# Side-chain substitutions in a minibinder against a Eubacteriales ketoacyl reductase

The target was a ketoacyl reductase from Eubacteriales, possibly a single domain of the protein.

Target sequence: MYALVTGASAGIGMEMAKYLGTLGYDLILSARSENRLEQTRRVILGRYPDRSVHLMPADLSRREECFRLYRDASALAGDDGISFVANNAGMGVYGLFLETDLEKELDLIDLNVTSVHILSKLFLRDMVKKGRGVLLNVGSCAGFMAGPTFSSYYASKNYVVRLTEAIHEELRRAGSPVKVSCLCPGPTDTAFNRNSGVAVSGKQISAVQAAKEGVDGALRGKMIVIPGRKMPIIVTASRLMGEHLSTRINYLLQVKKAGPS

Starting minibinder: MSAEELLDRALELIADLLERIEDDDDDDDELEEDFREIIELVKELKRRGGNDDARRFARFVIFLAREFGFDFDDDFIDDLDELDRN

Folding the sequences together gives this model.
Amino acid sequence: MYALVTGASAGIGMEMAKYLGTLGYDLILSARSENRLEQTRRVILGRYPDRSVHLMPADLSRREECFRLYRDASALAGDDGISFVANNAGMGVYGLFLETDLEKELDLIDLNVTSVHILSKLFLRDMVKKGRGVLLNVGSCAGFMAGPTFSSYYASKNYVVRLTEAIHEELRRAGSPVKVSCLCPGPTDTAFNRNSGVAVSGKQISAVQAAKEGVDGALRGKMIVIPGRKMPIIVTASRLMGEHLSTRINYLLQVKKAGPS
Amino acid sequence: MSAEELLDRALELIADLLERIEDDDDDDDELEEDFREIIELVKELKRRGGNDDARRFARFVIFLAREFGFDFDDDFIDDLDELDRN
């Protein structure tokens, strides 16, 4: 059984790949850097030397590379198909909307939205035809709210959450055994957070825990997985408050996280 | 203090509180004191004009406080509930 993980070279993607390896999956790992993917492969093969781990480097901000990843992964898996797909590749752009770089924002949309859309559509068609499979889209708690100073990122994660929820209900009504889930982590201590310029303080849920809860929830067919004990409460509470006030609070929270060190 | 200034203060306090909750700051006495201060600000906001924002914010604060184990006495909460109905 093959699992495909995008964004597999670091953070939650790397930890999902490692965890799927413990569950007996052979792996197809995709990210931009082949060298970083090789490091992930070595860790998995070091613990589970009987796994097959294939690297498929790709820049998923480019549509043609999304189609190529789908074709190459499908060809490798053959008639059995891909049993588990984790759409995890993503990026963020921090700053006031009128000050951030438009080209980076368009790259963000291509990576966080378009790649997820393409790969979800193509692999779900295959899975439904075969009558089996698991799709896990990595959203965020940001996907339930608007995020001033991180606006394009929050908007992109809203897309992923809503798309996944809709597909989950459509498949449930169709009686399909194919499972579709959205992993919605809160703040985690990863290279993504450090590279995006967001200050991270105090204890964070680990990428290991988020990956484990996400994969386990997807295998059980949960629609939404919010890792940890506190974040589901906070997300529920923010939804009760409504858009106007929750957006104001999110601005204040983001400014504090990004404020002077 | 104007109604807008009271709302801004309450929003700043709740943002500070949420950051501490995310950071797993376990000082229960400090958290309870913050919830009480926020609830008092919300009570004053509702006395001044009880709009939809103040009502939703009150419900949010009470819900969050209860989920974190803070149980305020009936008189303290009943004042807020009465203002919410008006």

All structures and outcomes described here were predicted by a model, and none was tested in the laboratory.

## E4Q/L64I/E67R

The first design, E4Q/L64I/E67R, ranked about level with the starting binder. In the binder's third helix, Ile64 rested against target Ala237, which Leu64 had only grazed, while Arg67 kept the contact that Glu67 had made with target Ile233. That contact survived a charge reversal, so it probably relied on the aliphatic part of the side chain. Gln4, in the first helix, merely brushed target Arg248. The starting binder remained the incumbent, the best design so far.

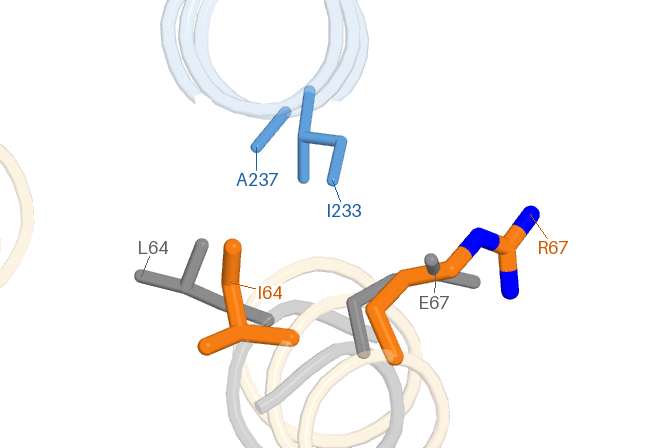
L64I and E67R beside target Ile233 and Ala237, with old side chains in gray, new ones in orange and target residues in blue. In every panel, a dashed line is a polar contact in that particular model; a bond that most other predictions lack is treated as absent in the text.

## E4G/I14R/F60I

E4G/I14R/F60I was predicted to impair binding and was dropped. Binder Ile14, in the first helix, had lain against target Ile249, and Phe60, in the third, against Ala237 and Met241; Glu4 had no lasting partner. The model could not place the variant reliably. A charge at a hydrophobic contact, a lost ring or a helix loosened by glycine could each have contributed.

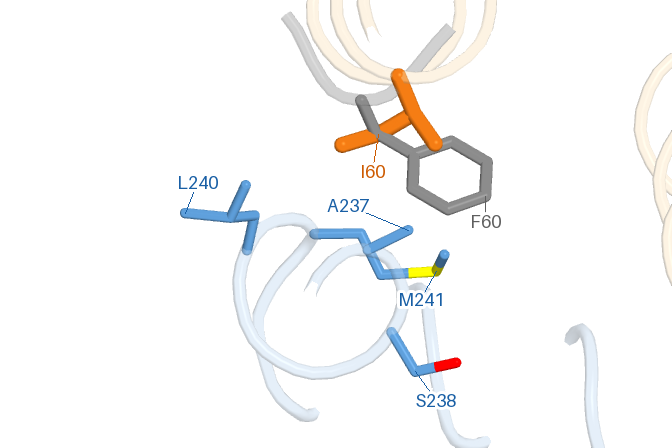
F60I near target Ala237, Leu240 and Met241.

## D16Q/D53L/R56M

With D16Q/D53L/R56M, the modelled interaction was essentially unchanged, and the incumbent stayed. Position 16, in the first helix, gave up its salt bridge to target Lys256. Loop residue 53 lost a hydrogen bond to target His244 but stayed against Leu245, and Met56, in the third helix, reached Leu245 as well as Met241. Added nonpolar contact may have offset the polar losses.

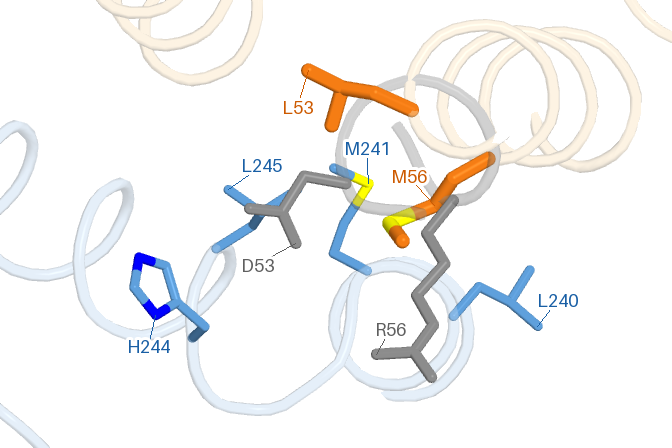
R56M and D53L beside target Met241, His244 and Leu245.

## E22Y/L64N

E22Y/L64N ranked neither higher nor lower and was not retained. Late in the first helix, binder Glu22 had formed a salt bridge with target Lys257, whereas tyrosine lay against Pro187, Met231 and Ile234, apparently an even exchange. Asn64, like the leucine before it, only skimmed target Ile233 and Ala237.

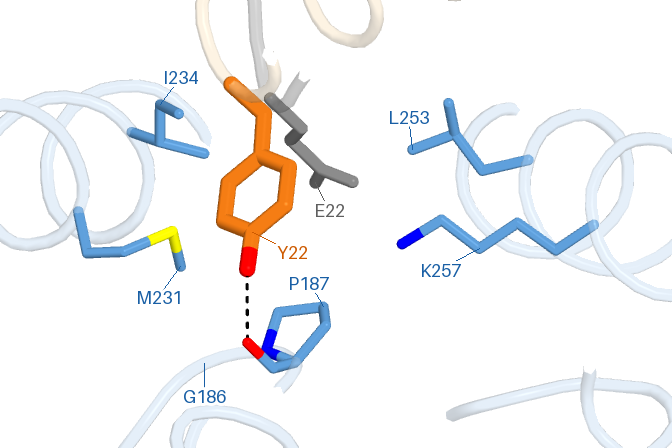
E22Y among target Pro187, Met231, Ile234 and Lys257.

## E4Q/E22K/D53R

By the model, E4Q/E22K/D53R was less likely to bind, and it was set aside. Its position on the target was too uncertain for contacts to be assigned. Binder Glu22 and Asp53 had engaged target Lys257 and His244, so making both positive may have introduced repulsion along this lysine-rich face. No single substitution could be blamed.

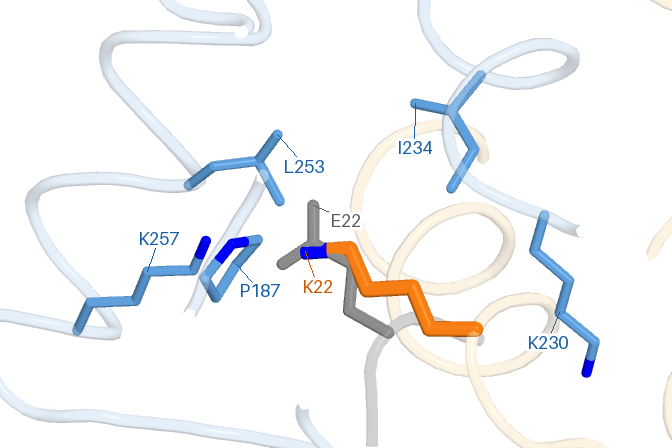
E22K near target Lys230, Ile234 and Lys257.

## F68L

The single substitution F68L ranked far higher and became the incumbent. Binder Phe68, in the third helix, had scarcely reached target Ile233, and leucine made no persistent target contact. Binder Arg56 gained contact with target Leu245, and Phe63 with Ile233, but both gains had also appeared with E22Y/L64N, to no benefit. The smaller side chain may have let the helix settle better, although the contacts did not explain so large an effect.

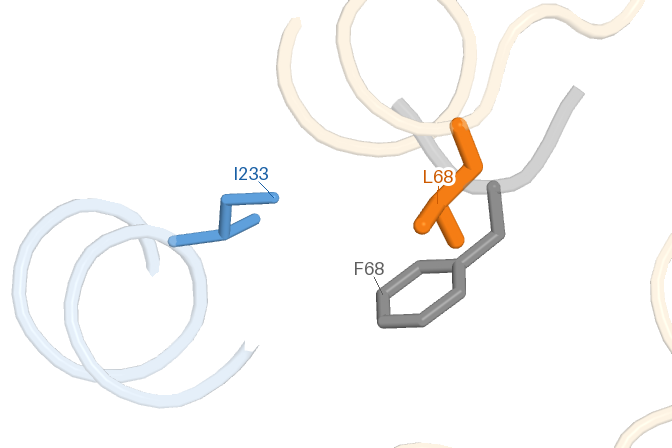
F68L beside target Ile233.

## D16N/E22Y

D16N/E22Y made little difference to predicted binding, so F68L alone was carried forward. Binder Asn16 replaced the salt bridge to target Lys256 with a hydrogen bond. Tyr22 gave up the pairing with target Lys257, but hydrogen-bonded to Thr188 and lay against Met231 and Ile234. Again, an aromatic side chain seemed able to stand in for the glutamate.

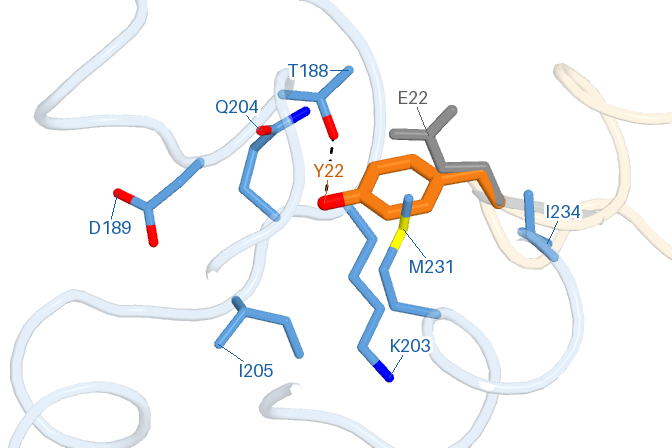
E22Y beside target Thr188, Met231 and Ile234.

## R59I

The modelled interaction became much weaker with R59I, which was discarded. Both arginine and isoleucine at this third-helix position only grazed target Leu240, so local contacts offered no explanation. Farther away, binder Ala15 lost target Leu252, Glu22 lost its salt bridge to Lys257, and Arg56 left Leu245. These scattered losses suggested a shift in how the binder sat.

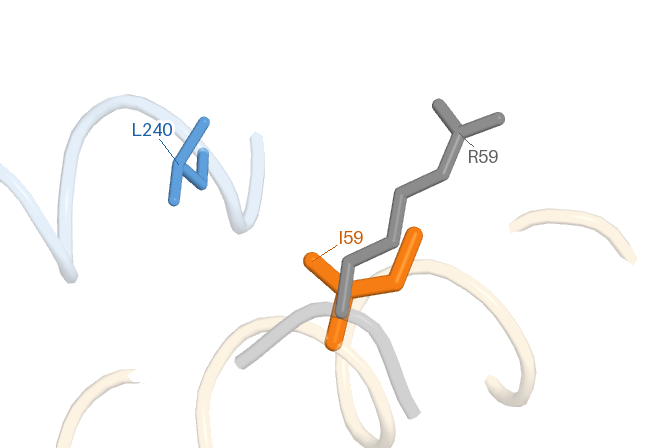
R59I near target Leu240.

## D23N/F63Y/L64I

D23N/F63Y/L64I was predicted to improve binding and replaced the incumbent. Each new side chain kept its predecessor's target partners: Asn23, at the end of the first helix, met Gly202; Tyr63 covered Ile233, Thr236, Ala237 and Leu240; and Ile64 met Ala237. Elsewhere, binder Leu18 gained contact with target Ile234, and Ile21 with Lys230. The first helix may have fitted more closely, but credit could not be divided among the substitutions.

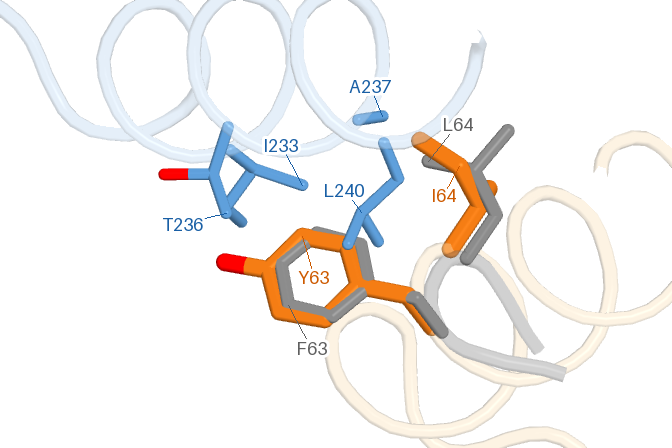
F63Y and L64I against target Ile233, Thr236, Ala237 and Leu240.

## E12N/E19L/D24N

E12N/E19L/D24N ranked higher and was adopted in turn. In the first helix, Asn12 stayed against target Leu252 and added a hydrogen bond to Lys256. Leu19 exchanged a salt bridge with Lys256 for nonpolar contact with Leu253, Lys256 and Lys257. In the adjoining loop, Asn24 hydrogen-bonded to target Lys230, where aspartate had paired with Lys203 and Lys230.

Thus the design advanced despite shedding acids that faced lysines. Exposed salt bridges often contribute little, and a lysine's hydrocarbon stem can support a leucine, which may account for the joint result.

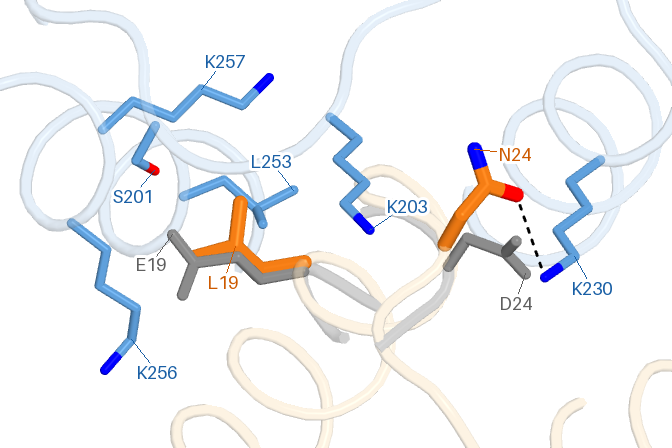
E19L and D24N with target Lys203, Lys230, Leu253, Lys256 and Lys257.

## Y63V

Y63V made the design less likely to bind, by the model, and tyrosine was kept. The binder's ring had spanned target Ile233, Thr236, Ala237 and Leu240, whereas valine reached only Ala237. New contacts from binder Ile64 and Leu68 did not compensate. This patch apparently needed a broad side chain, and hydrophobicity alone was insufficient.

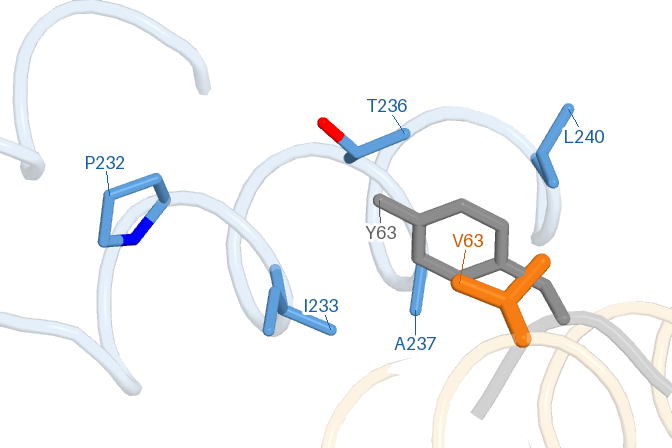
Y63V facing target Ile233, Thr236, Ala237 and Leu240.

## I14R

On its own, I14R ranked far lower and was rejected. Binder Ile14 had sat against target Met241 and Ile249; with arginine there, the model found no dependable arrangement of the complex. Forcing a long, charged side chain between nonpolar residues was the likely cost. The same substitution could have contributed to the decline of E4G/I14R/F60I.

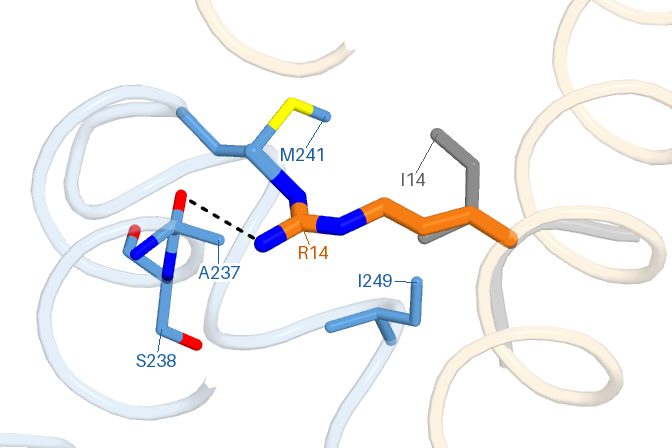
I14R near target Met241 and Ile249.

## E22N/R56A/F57W

E22N/R56A/F57W was predicted to impair binding severely, leaving the incumbent in place. Binder Asn22 touched target Ile234 but lost Pro187 and the salt bridge to Lys257. In the third helix, Ala56 still met target Met241 but lacked arginine's hydrogen bond to its backbone. Trp57 reached Leu245 in addition to Met241, while binder Leu11 lost Leu245. Lost polar anchors and crowding by tryptophan were both plausible, inseparable causes.

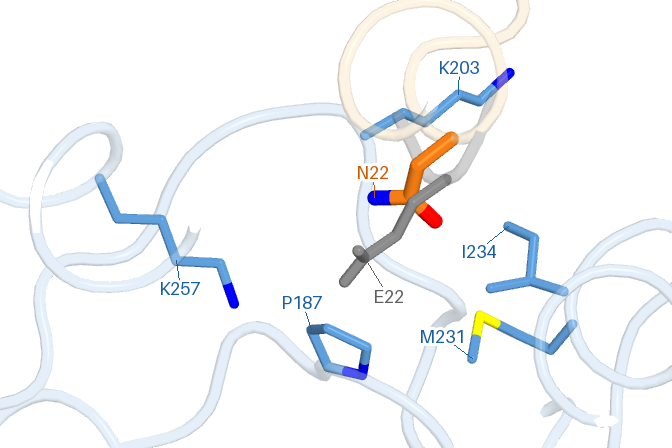
E22N among target Pro187, Ile234 and Lys257.

## F57L

The ranking hardly moved with F57L, and phenylalanine was retained. Binder Leu57 preserved the contact with target Met241 and added Leu245, while Ala15 lost Leu253. An aromatic ring therefore seemed unnecessary at position 57, where a medium-sized hydrophobic residue served about equally well.

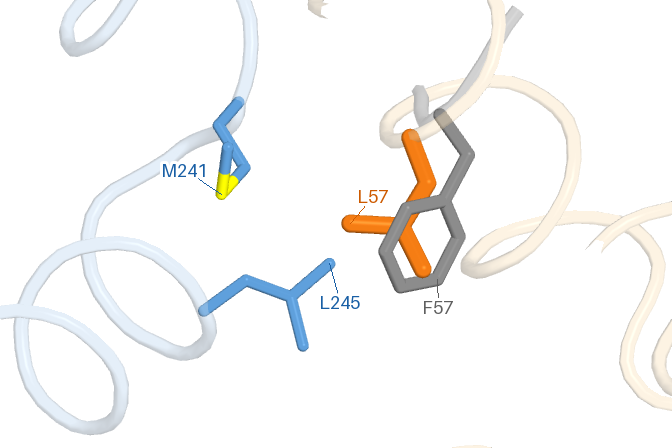
F57L beside target Met241 and Leu245.

## I21L/N86Q

The modelled interaction grew stronger with I21L/N86Q, which became the incumbent. In the first helix, Leu21 kept the contact with target Ile234 but no longer met Lys230. The binder's C-terminal residue 86 had no steady target partner in either form, and Asp53 gained contact with target Leu245. Leucine generally suits a helix better than isoleucine does, but neither substitution was isolated, and the contacts gave no clear reason.

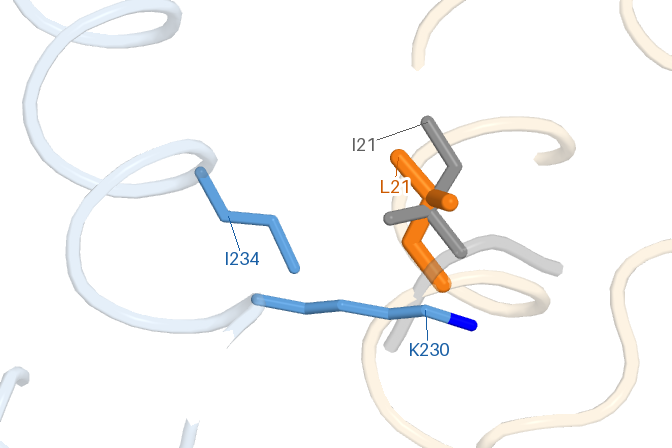
I21L near target Lys230 and Ile234.

## L7K/A15Q/D25N

L7K/A15Q/D25N was much less likely to bind, according to the model, and was not kept. In the first helix, Leu7 had rested against target Arg248, and lysine brought a like charge close to it. Gln15 added target Leu253 to alanine's partners, Leu252 and Lys256, but binder Asn12 lost both Leu252 and Lys256, and Asp16 lost close contact with Lys256. Loop residue Asn25 only brushed target Gly202 and Lys203. Repulsion and extra bulk may together have pried the helix away.

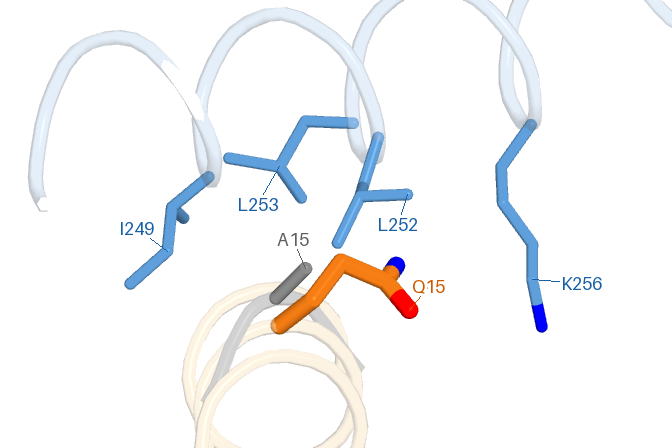
A15Q against target Leu252, Leu253 and Lys256.

## F57L/F60E/Y63R

F57L/F60E/Y63R ranked lower and did not displace the incumbent. Binder Leu57 kept target Met241 and Leu245. Glu60 put a carboxylate against target Ala237, Leu240 and Met241, and Arg63 held none of tyrosine's contacts. Because F57L alone had been neutral in an earlier background, replacing the rings at 60 and 63 with charged side chains was the more probable cause.

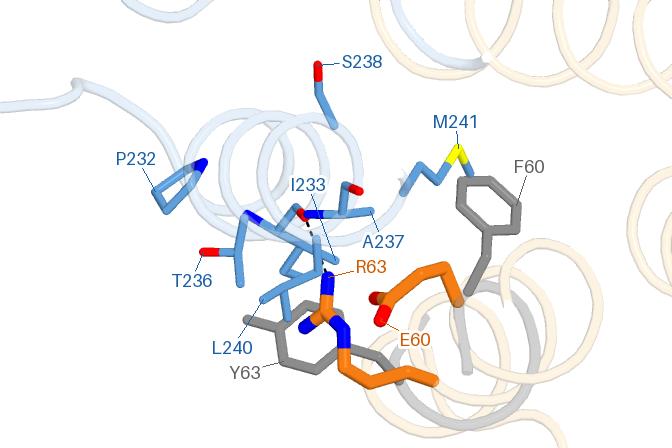
Y63R and F60E facing target Ile233, Thr236, Ala237, Leu240 and Met241.

## The resulting binder

The best design combined F68L, D23N/F63Y/L64I, E12N/E19L/D24N and I21L/N86Q. It ranked far higher than the starting binder, and its interface was predicted with confidence.

Final sequence: MSAEELLDRALNLIADLLLRLENNDDDDDELEEDFREIIELVKELKRRGGNDDARRFARFVIYIARELGFDFDDDFIDDLDELDRQ

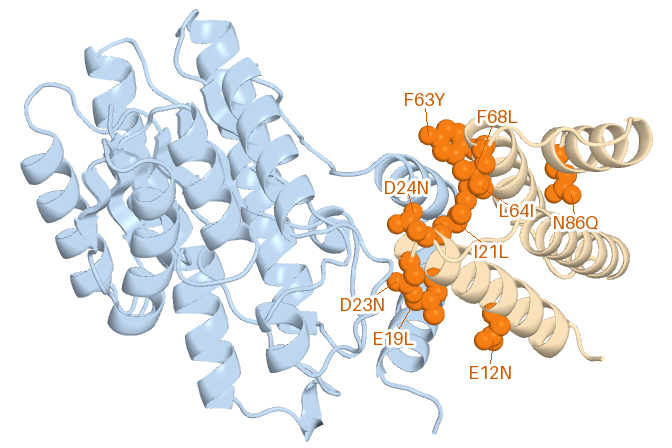
The final complex, with the target in pale blue, the binder in pale orange and side chains that differ from the start as orange spheres.

## What the predictions favored

The predictions favored nonpolar coverage of the target's helical surface from Ile233 to Leu253. On the binder's first helix, Leu11 and Ile14 covered the region of target Met241, Leu245 and Ile249, while Leu18, Leu19 and Leu21 served Ile234 and Leu253. On the third, position 57 accepted phenylalanine or leucine, Phe60 lay over target Ala237 and Met241, and position 63 called for a broad aromatic ring. Leucine was strongly preferred to phenylalanine at 68, and arginine to isoleucine at 59, both for unclear reasons.

Around this core, acidic or neutral polar residues suited the target's basic side chains. Binder Glu4 and Asp8 paired with Arg248, Asp16 with Lys256, Glu22 with Lys257 and Asp26 with Lys230. Not every acid was needed: higher-ranking designs carried asparagine at 12, 23 and 24, and tyrosine was tolerated at 22.

The clearest changes to avoid were arginine at 14, isoleucine at 59 and valine at 63. Evidence from combined substitutions also argued, less firmly, against charge at 60 or 63, added bulk at 15, and positive residues facing the target's arginine and lysines.